# Recognition of bacterial ApaG by an antibody Fv

The target is the bacterial protein ApaG.

Target sequence: MHTTDSQPSARPDTPPDIEVIAVPTFLAQHSDVTQNRFVFAYSITLHNRGHEAARLLERHWIITHADGQTEVVRGPGVVGEQPLLEPGASYTYSSGAVIPTPVGTMHGDYLFVRANGERFTVPIPSFTLSIPRVLH

Starting Fv, with each chain numbered sequentially: VH: QVHLEESGGGLVKPGGSLRLSCVASGFTIDDYEMSWIRQAPGKGLEWLSYINGRLGLKSNADSMKGRFTISRDNARSSLYLQVHSLRVEDTAVYYCARGPYEQLNFGGPLDHWGQGTLVTVSS VL: QSALTQPPSASGTPGQRVTISCSGSSSNLDIDHIHWYQQLPGTAPKLLIYSNSNRPSGVPDRFSGSRSGTSASLAISGLRSEDEADYYCAAWVVGELGYVFGTGTKVTVL

Predicted structure:
Amino acid sequence: MHTTDSQPSARPDTPPDIEVIAVPTFLAQHSDVTQNRFVFAYSITLHNRGHEAARLLERHWIITHADGQTEVVRGPGVVGEQPLLEPGASYTYSSGAVIPTPVGTMHGDYLFVRANGERFTVPIPSFTLSIPRVLH
Amino acid sequence: QVHLEESGGGLVKPGGSLRLSCVASGFTIDDYEMSWIRQAPGKGLEWLSYINGRLGLKSNADSMKGRFTISRDNARSSLYLQVHSLRVEDTAVYYCARGPYEQLNFGGPLDHWGQGTLVTVSS
Amino acid sequence: QSALTQPPSASGTPGQRVTISCSGSSSNLDIDHIHWYQQLPGTAPKLLIYSNSNRPSGVPDRFSGSRSGTSASLAISGLRSEDEADYYCAAWVVGELGYVFGTGTKVTVL
């Protein structure tokens, strides 16, 4: 059981403690194709698979339009909250994006903090914002 | 100190128009979501209109289709609601309210409200 | 169409606990973030609870909120005469980019 050399940690190879699931939806009734305004909602589920509580502090989004231009958004919390995720808990919120192209992508990360003050980032897997079909 | 002050209410005949104003102080109005809400005498709260400054989004309740237009003037720290084709049932106290600081978000609690301005529609 | 239903009234004596329900259709409502507003007689509404259970600064801890399924609840412990007011729940409607307010509950302190 005891080793003079502690067992090497494989923590960097371990899946993130917080799972992120994103589901986008095109909001046709709030979009205006003639003015190149394409509005999307996205639902984010955060699931704490870890054994320790963590509080979401900041969000960081990178939004890429079909023309290759990018927007960067940073800010505290999500939808006016900095939720505390207990072990095994899930938290879901909805927000939105407006892009000038009918297709784009989003990715980024969240900054979390544990009770002991340790900060860590959780990647947001890339997902596509797309209208259901190309409009003329 | 965050403060919201509505004005522009009054007595108006059916079919008339009004422009309601809401002057904001203590914060930058275009950094926050803003809404208009009304309350008819003895009735509950009814959301009317929403504007998200950073995303450039506007929306109205379906029941207000084509009659109400939200806008803002950031230089004057002011939110407006243009109301047209007024009806007796539009008689209410009209409130402006501030949503949370937003960036790429929409939605959230309305954390500050003005004291309201009364609109009376009567022949 | 989306709606949030509350009981029209609730009552209690000073010191009692009063609970108000808020029930809604779950179609496009953001039921994970129910907000509560207090409206004292003759005044504007005031944010009391946000996102189900969070208290803004200045709101006493005798006000608490919770959610289970499609229903949210506001509880007032240690009821006081100054709690006599109308209470409204509200939720964001993502597809319509707007709010739905509950039908409202008048709390009477006996």

All structures here are computer models of the complex, and all binding outcomes are predictions drawn from them, not measurements.

## 1. Heavy L57T and F106V, light Y50R

This variant replaced heavy L57, which lay against target V39 and V98; heavy F106, against target S95 and G96; and light Y50, against target E81. Predicted affinity fell sharply, and the starting design remained the current lead. No reliable binding mode emerged. The smaller heavy-chain residues may have left nonpolar surface uncovered.

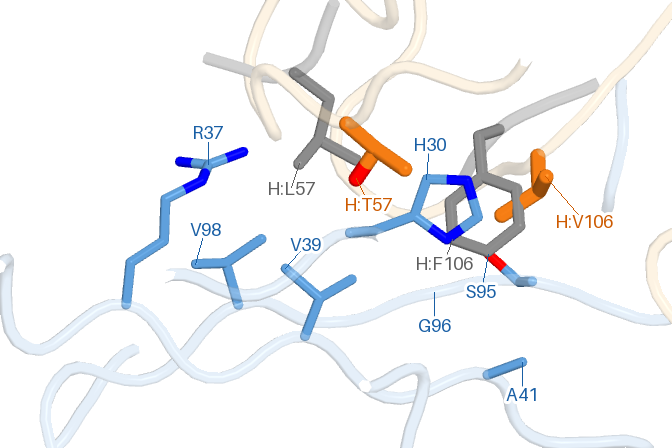
Heavy F106V and L57T near target V39, S95, G96 and V98, with old side chains gray, new ones orange and target residues blue. The close-ups each come from a single predicted structure, whose polar contacts are dashed; the text goes by what most predictions agree on, which may be fewer bonds.

## 2. Heavy L57D, Q103L and N105Y

Heavy L57D came with swaps in CDR-H3, where Q103 touched target V73 and N105 touched target V79. The predicted effect was strongly negative. The Fv could not be placed with confidence. A charge beside target V39 and V98 was plausibly costly, though the other swaps may have contributed.

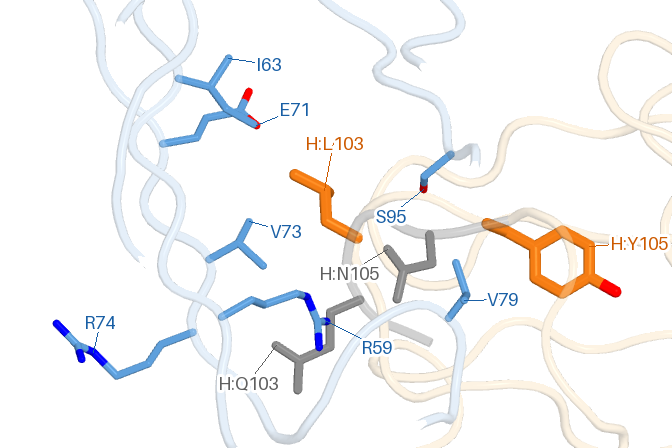
Heavy N105Y and Q103L near target R59, E71, V73 and V79.

## 3. Heavy L57T and F106Y, light L97A

Heavy L57T returned, with a hydroxyl added to the heavy F106 ring beside target S95 and G96, and a trimming of light L97, which rested on target H30. Predicted binding was greatly reduced. With the modeled arrangement uncertain, lost leucine packing was only a possible explanation.

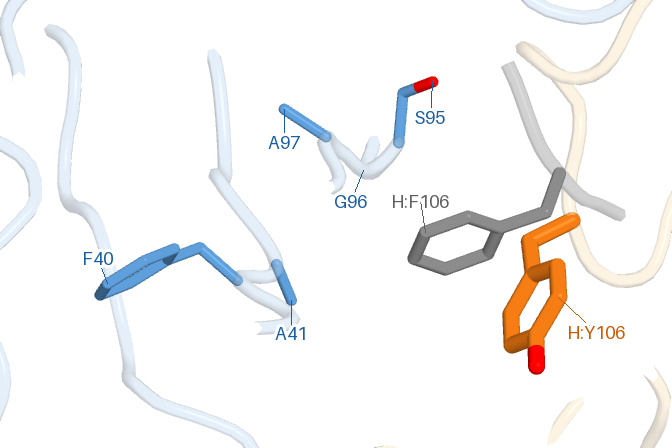
Heavy F106Y, laid onto the earlier design's pose, near target A41, S95 and G96.

## 4. Heavy L57V, N105Q and F106Q

Valine shortened heavy L57 beside target V39 and V98, while glutamines replaced heavy N105 and F106 beside target V79, S95 and G96. Predicted affinity was far lower, and again no dependable pose was found. Every variant so far had removed heavy L57, suggesting that its size and shape mattered, but none had changed it alone.

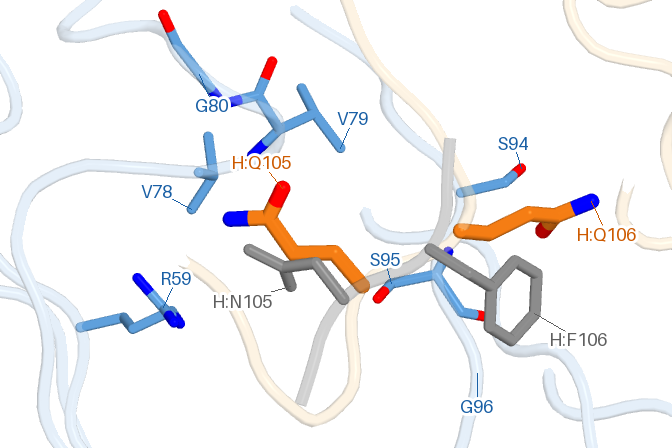
Heavy F106Q and N105Q near target V79, S95 and G96.

## 5. Heavy L104V, light S51L and E96S

Heavy L104 contacted target W61, I63, V73 and A97, and its backbone hydrogen-bonded to target S95. Light S51 hydrogen-bonded to target E81, and light E96 grazed target Q29 and H30. With all three swapped, predicted binding was essentially unchanged, and the starting design stayed in place.

Heavy V104 touched only target R59, and light S96 barely reached target H30. Light L51 gave up the hydrogen bond but lay against target V79 and E81, perhaps offsetting the losses.

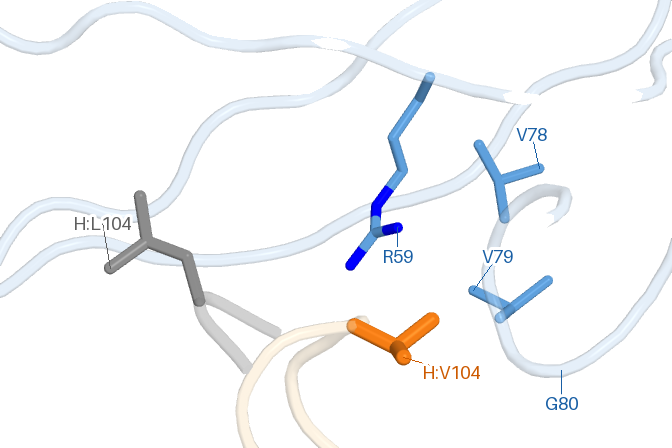
Heavy L104V near target R59 and V79, with the old binder laid onto the new pose.

## 6. Heavy G56F and F106W, light G95Y

Aromatic residues replaced heavy G56, whose backbone bonded to target R37, and light G95, whose backbone bonded to target Q29 and H30. Heavy F106, on target S95 and G96, became tryptophan. Predicted affinity rose, making this variant the current lead.

The backbone hydrogen bonds survived. Heavy W106 additionally reached target L27, V39 and A41, and light Y95 covered target T25 and L27. Broader burial of nonpolar surface probably helped, although the swaps could not be credited separately.

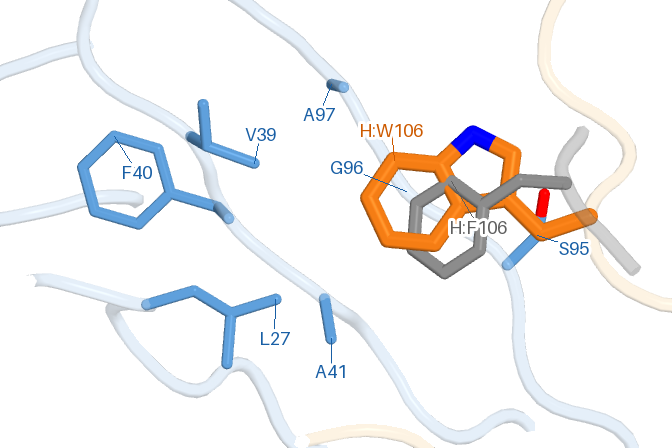
Heavy F106W near target L27, V39, A41, S95 and G96.

## 7. Heavy L55F, light Y50L

In the current lead, heavy L55 touched target V98 and made a backbone hydrogen bond to target R37, while light Y50 only brushed target G80. The predicted effect of the swaps was neutral, and they were not kept.

Heavy F55 retained the V98 contact without the hydrogen bond, and light L50 remained peripheral. Elsewhere, light D32 engaged target Y93 and S94. Gains and losses apparently balanced.

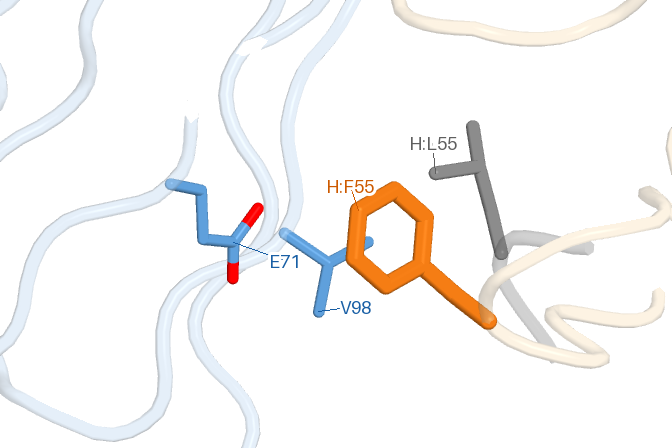
Heavy L55F near target E71 and V98.

## 8. Heavy W106H, light Y50S

Histidine replaced heavy W106, which spanned target L27, V39, A41, S95 and G96, and serine replaced light Y50 at the edge of target G80. The pair was expected to reduce affinity substantially and was dropped.

Light S50 gained a hydrogen bond to target E81, but heavy H106 touched only target S95. The smaller, more polar ring probably could not cover tryptophan's nonpolar patch.

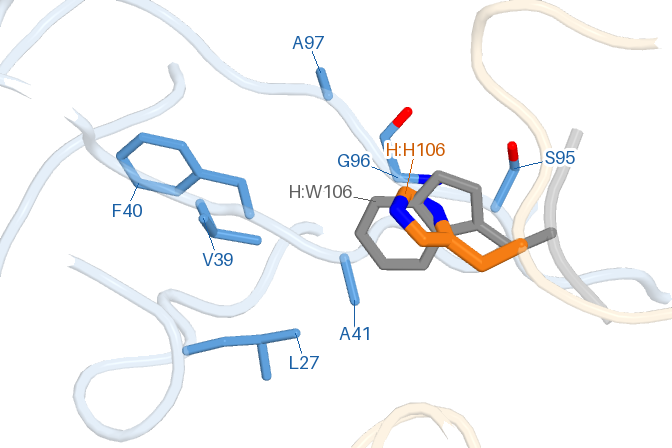
Heavy W106H near target L27, V39, A41 and S95.

## 9. Heavy F56Y, light N54G

Heavy F56, bonded through its backbone to target R37, gained a hydroxyl. Light N54, hydrogen-bonded to target E81, lost its side chain. Predicted binding was reduced, so variant 6 remained the current lead.

Heavy Y56 preserved the backbone bond, whereas light G54 made no persistent contact. Losing the bond to E81, or loosening CDR-L2 with glycine, was the likelier cause.

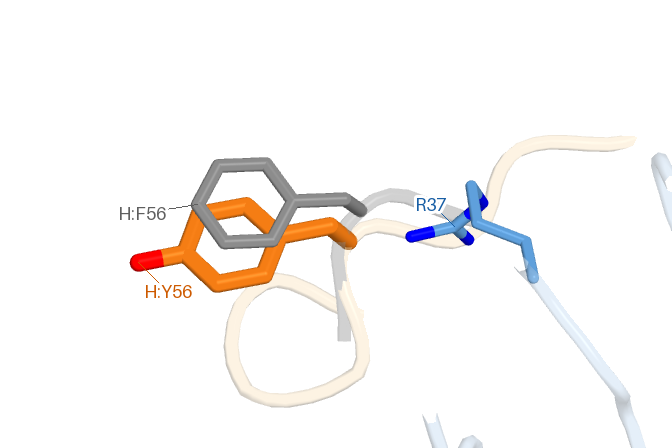
Heavy F56Y near target R37.

## 10. Heavy L104V, light L97K

Heavy L104, against target W61, I63, V73 and A97, was again shortened, while light L97 beside target H30 became lysine. Predicted affinity dropped steeply, leaving the current lead in place. No trustworthy pose resulted. Heavy L104V had been tolerated in variant 5, which cast suspicion on the lysine, although the surrounding sequence differed.

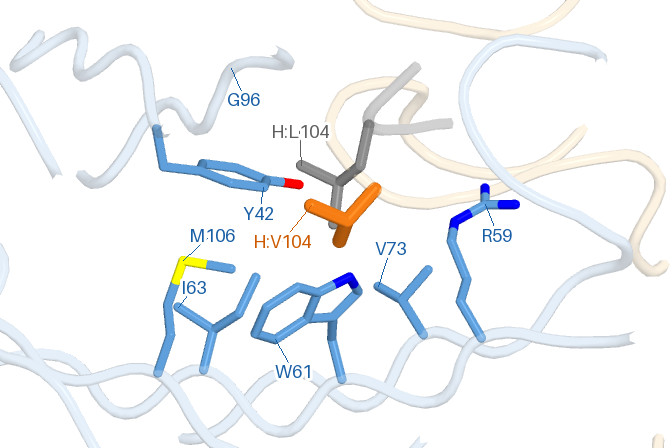
Heavy L104V near target R59, W61, I63 and V73.

## 11. Heavy L104Y, W106K

Tyrosine replaced heavy L104 by target W61 and V73, and lysine replaced heavy W106 by target V39 and A41. The predicted effect was severely negative, and neither swap was retained. The model gave no convincing placement. Exchanging a broad ring for a charged chain probably suited the nonpolar patch poorly, and tyrosine may have crowded its site.

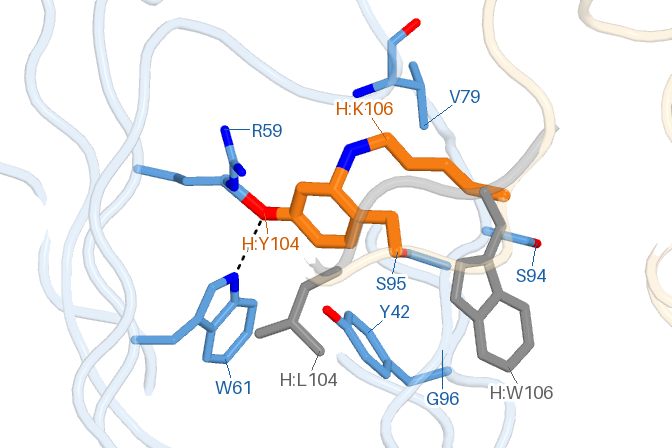
Heavy L104Y and W106K near target R59, W61, S95 and G96.

## 12. Heavy N105F, W106L

Heavy N105, which touched target V79 and hydrogen-bonded to its backbone, became phenylalanine. Heavy W106, reaching from target L27 to G96, became leucine. Predicted affinity was lower than that of the current lead, which was kept.

Heavy F105 contacted target R59, V79 and S95 but lost the bond to V79. Heavy L106 no longer reached target L27, V39 or A41, suggesting that hydrophobicity without breadth was insufficient.

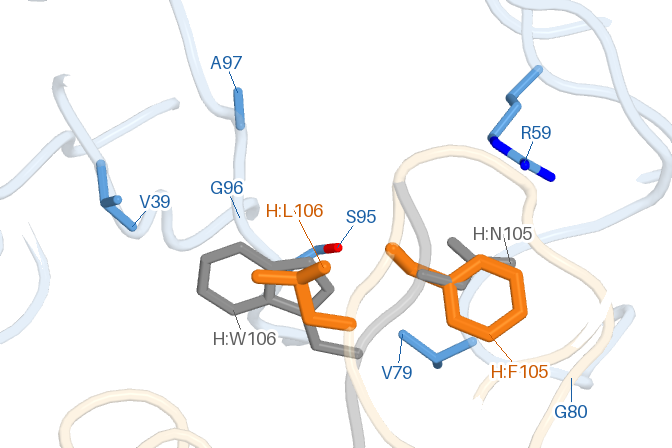
Heavy W106L and N105F near target V39, R59, V79 and G96.

## 13. Heavy L104D, light S51N

Aspartate replaced heavy L104 among target W61, I63, V73 and A97, and asparagine replaced light S51, hydrogen-bonded to target E81. Predicted binding was improved, and this variant became the current lead.

Heavy D104 formed a salt bridge with target R59 while keeping its V73 contact and its backbone bond to S95. Light N51 hydrogen-bonded to the target V79 backbone, and light H33 gained bonds to target E81 and Y91. These polar pairings apparently outweighed the lost leucine packing.

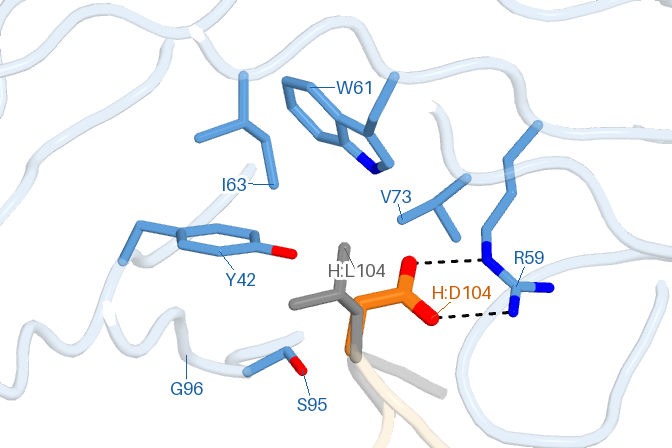
Heavy L104D near target R59, W61, V73 and S95.

## 14. Heavy P100E, light V94F

Heavy P100 had no lasting target contact, and light V94 touched target A41. Swapping both was expected to enhance affinity, and the variant took over as the current lead.

Light F94 covered target A41, S94, S95 and G96, whose small size probably left room for a ring. Heavy D104 gained a backbone bond to target G96, although light N54 lost its bond to target E81. Heavy E100 stayed out of steady contact, so any contribution from it was presumably indirect.

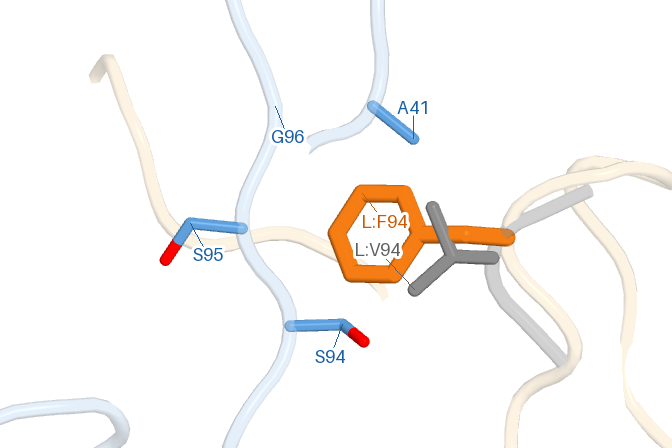
Light V94F near target A41, S94, S95 and G96.

## 15. Light D32E, L97E

Light D32 lay against target Y93 and hydrogen-bonded to both the backbone and side chain of target S94. Light L97 rested on target H30. When both became glutamate, predicted affinity fell markedly, and the swaps were discarded.

Light E32 touched S94 without hydrogen-bonding, light E97 scarcely met H30, and light Y95 lost its hold on target L27 and Q29. Aspartate's shorter reach and leucine's packing may both have mattered.

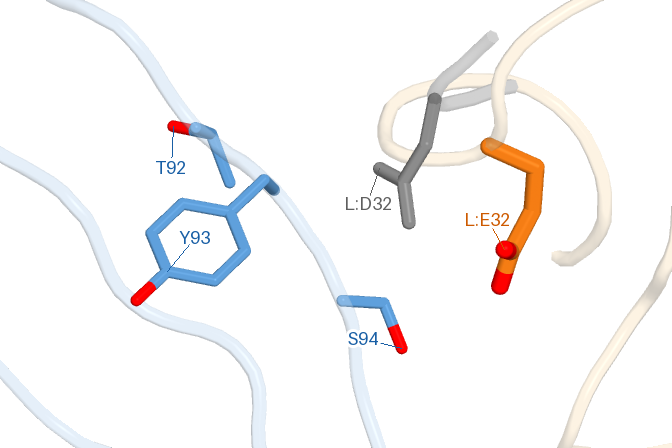
Light D32E near target T92, Y93 and S94.

## 16. Heavy S59P, light D32W

Proline replaced heavy S59, which skimmed target H30, and tryptophan replaced light D32 at target Y93 and S94. Predicted binding was much reduced, and the current lead stood.

Heavy P59 had no stable contact. Light W32 touched target V79, S94 and S95 and kept a bond to the S94 backbone, but not to its side chain. Heavy D104 and light N51 lost their bonds to target G96 and V79. The bulky ring may have shifted the interface, or proline may have distorted CDR-H2.

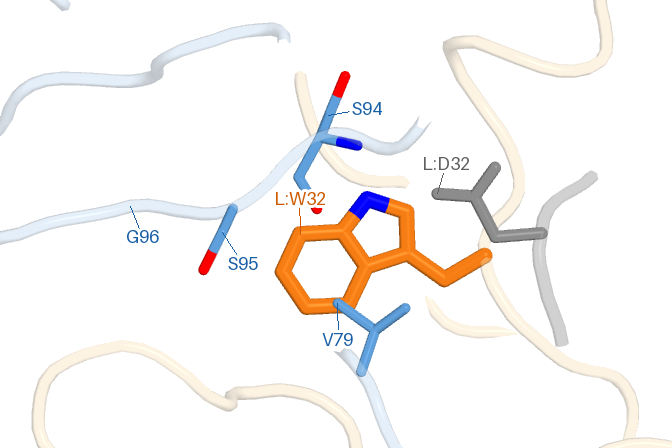
Light D32W near target V79, S94 and S95, with the old binder laid onto the new pose.

## What ApaG wants from a binder

Variant 14 was the best overall, with a confidently modeled interface and predicted binding far above the start. It carried heavy G56F, P100E, L104D and F106W, and light S51N, V94F and G95Y.

Final sequence: VH: QVHLEESGGGLVKPGGSLRLSCVASGFTIDDYEMSWIRQAPGKGLEWLSYINGRLFLKSNADSMKGRFTISRDNARSSLYLQVHSLRVEDTAVYYCARGEYEQDNWGGPLDHWGQGTLVTVSS VL: QSALTQPPSASGTPGQRVTISCSGSSSNLDIDHIHWYQQLPGTAPKLLIYNNSNRPSGVPDRFSGSRSGTSASLAISGLRSEDEADYYCAAWVFYELGYVFGTGTKVTVL

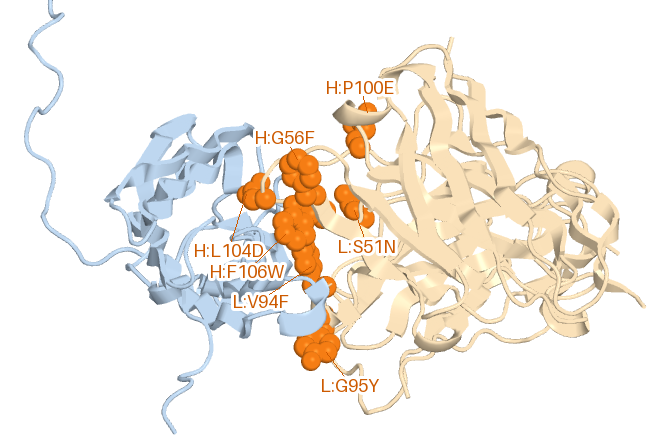
The whole final complex, with the target pale blue, the binder pale orange and side chains differing from the start as orange spheres.

The predictions favored broad aromatic side chains over the target's small and nonpolar residues: heavy W106 on V39 and G96 to V98, light F94 on A41 and S94 to G96, and light Y95 on L27. Heavy F56 lay against target R37. The favored designs also kept leucine at heavy 57, against target V39 and V98, and at light 97, against target H30.

Elsewhere they favored compact polar groups with matching partners. Heavy D104, alongside heavy E102, paired with target R59. Light D32 bonded to target S94, light H33 to target E81 and Y91, and light N51 to the target V79 backbone.

Since swaps were always combined, individual roles remained inferences. With that caveat, the predictions argued against shrinking or charging heavy 106, replacing either leucine, enlarging light D32, or stripping light N54 to glycine.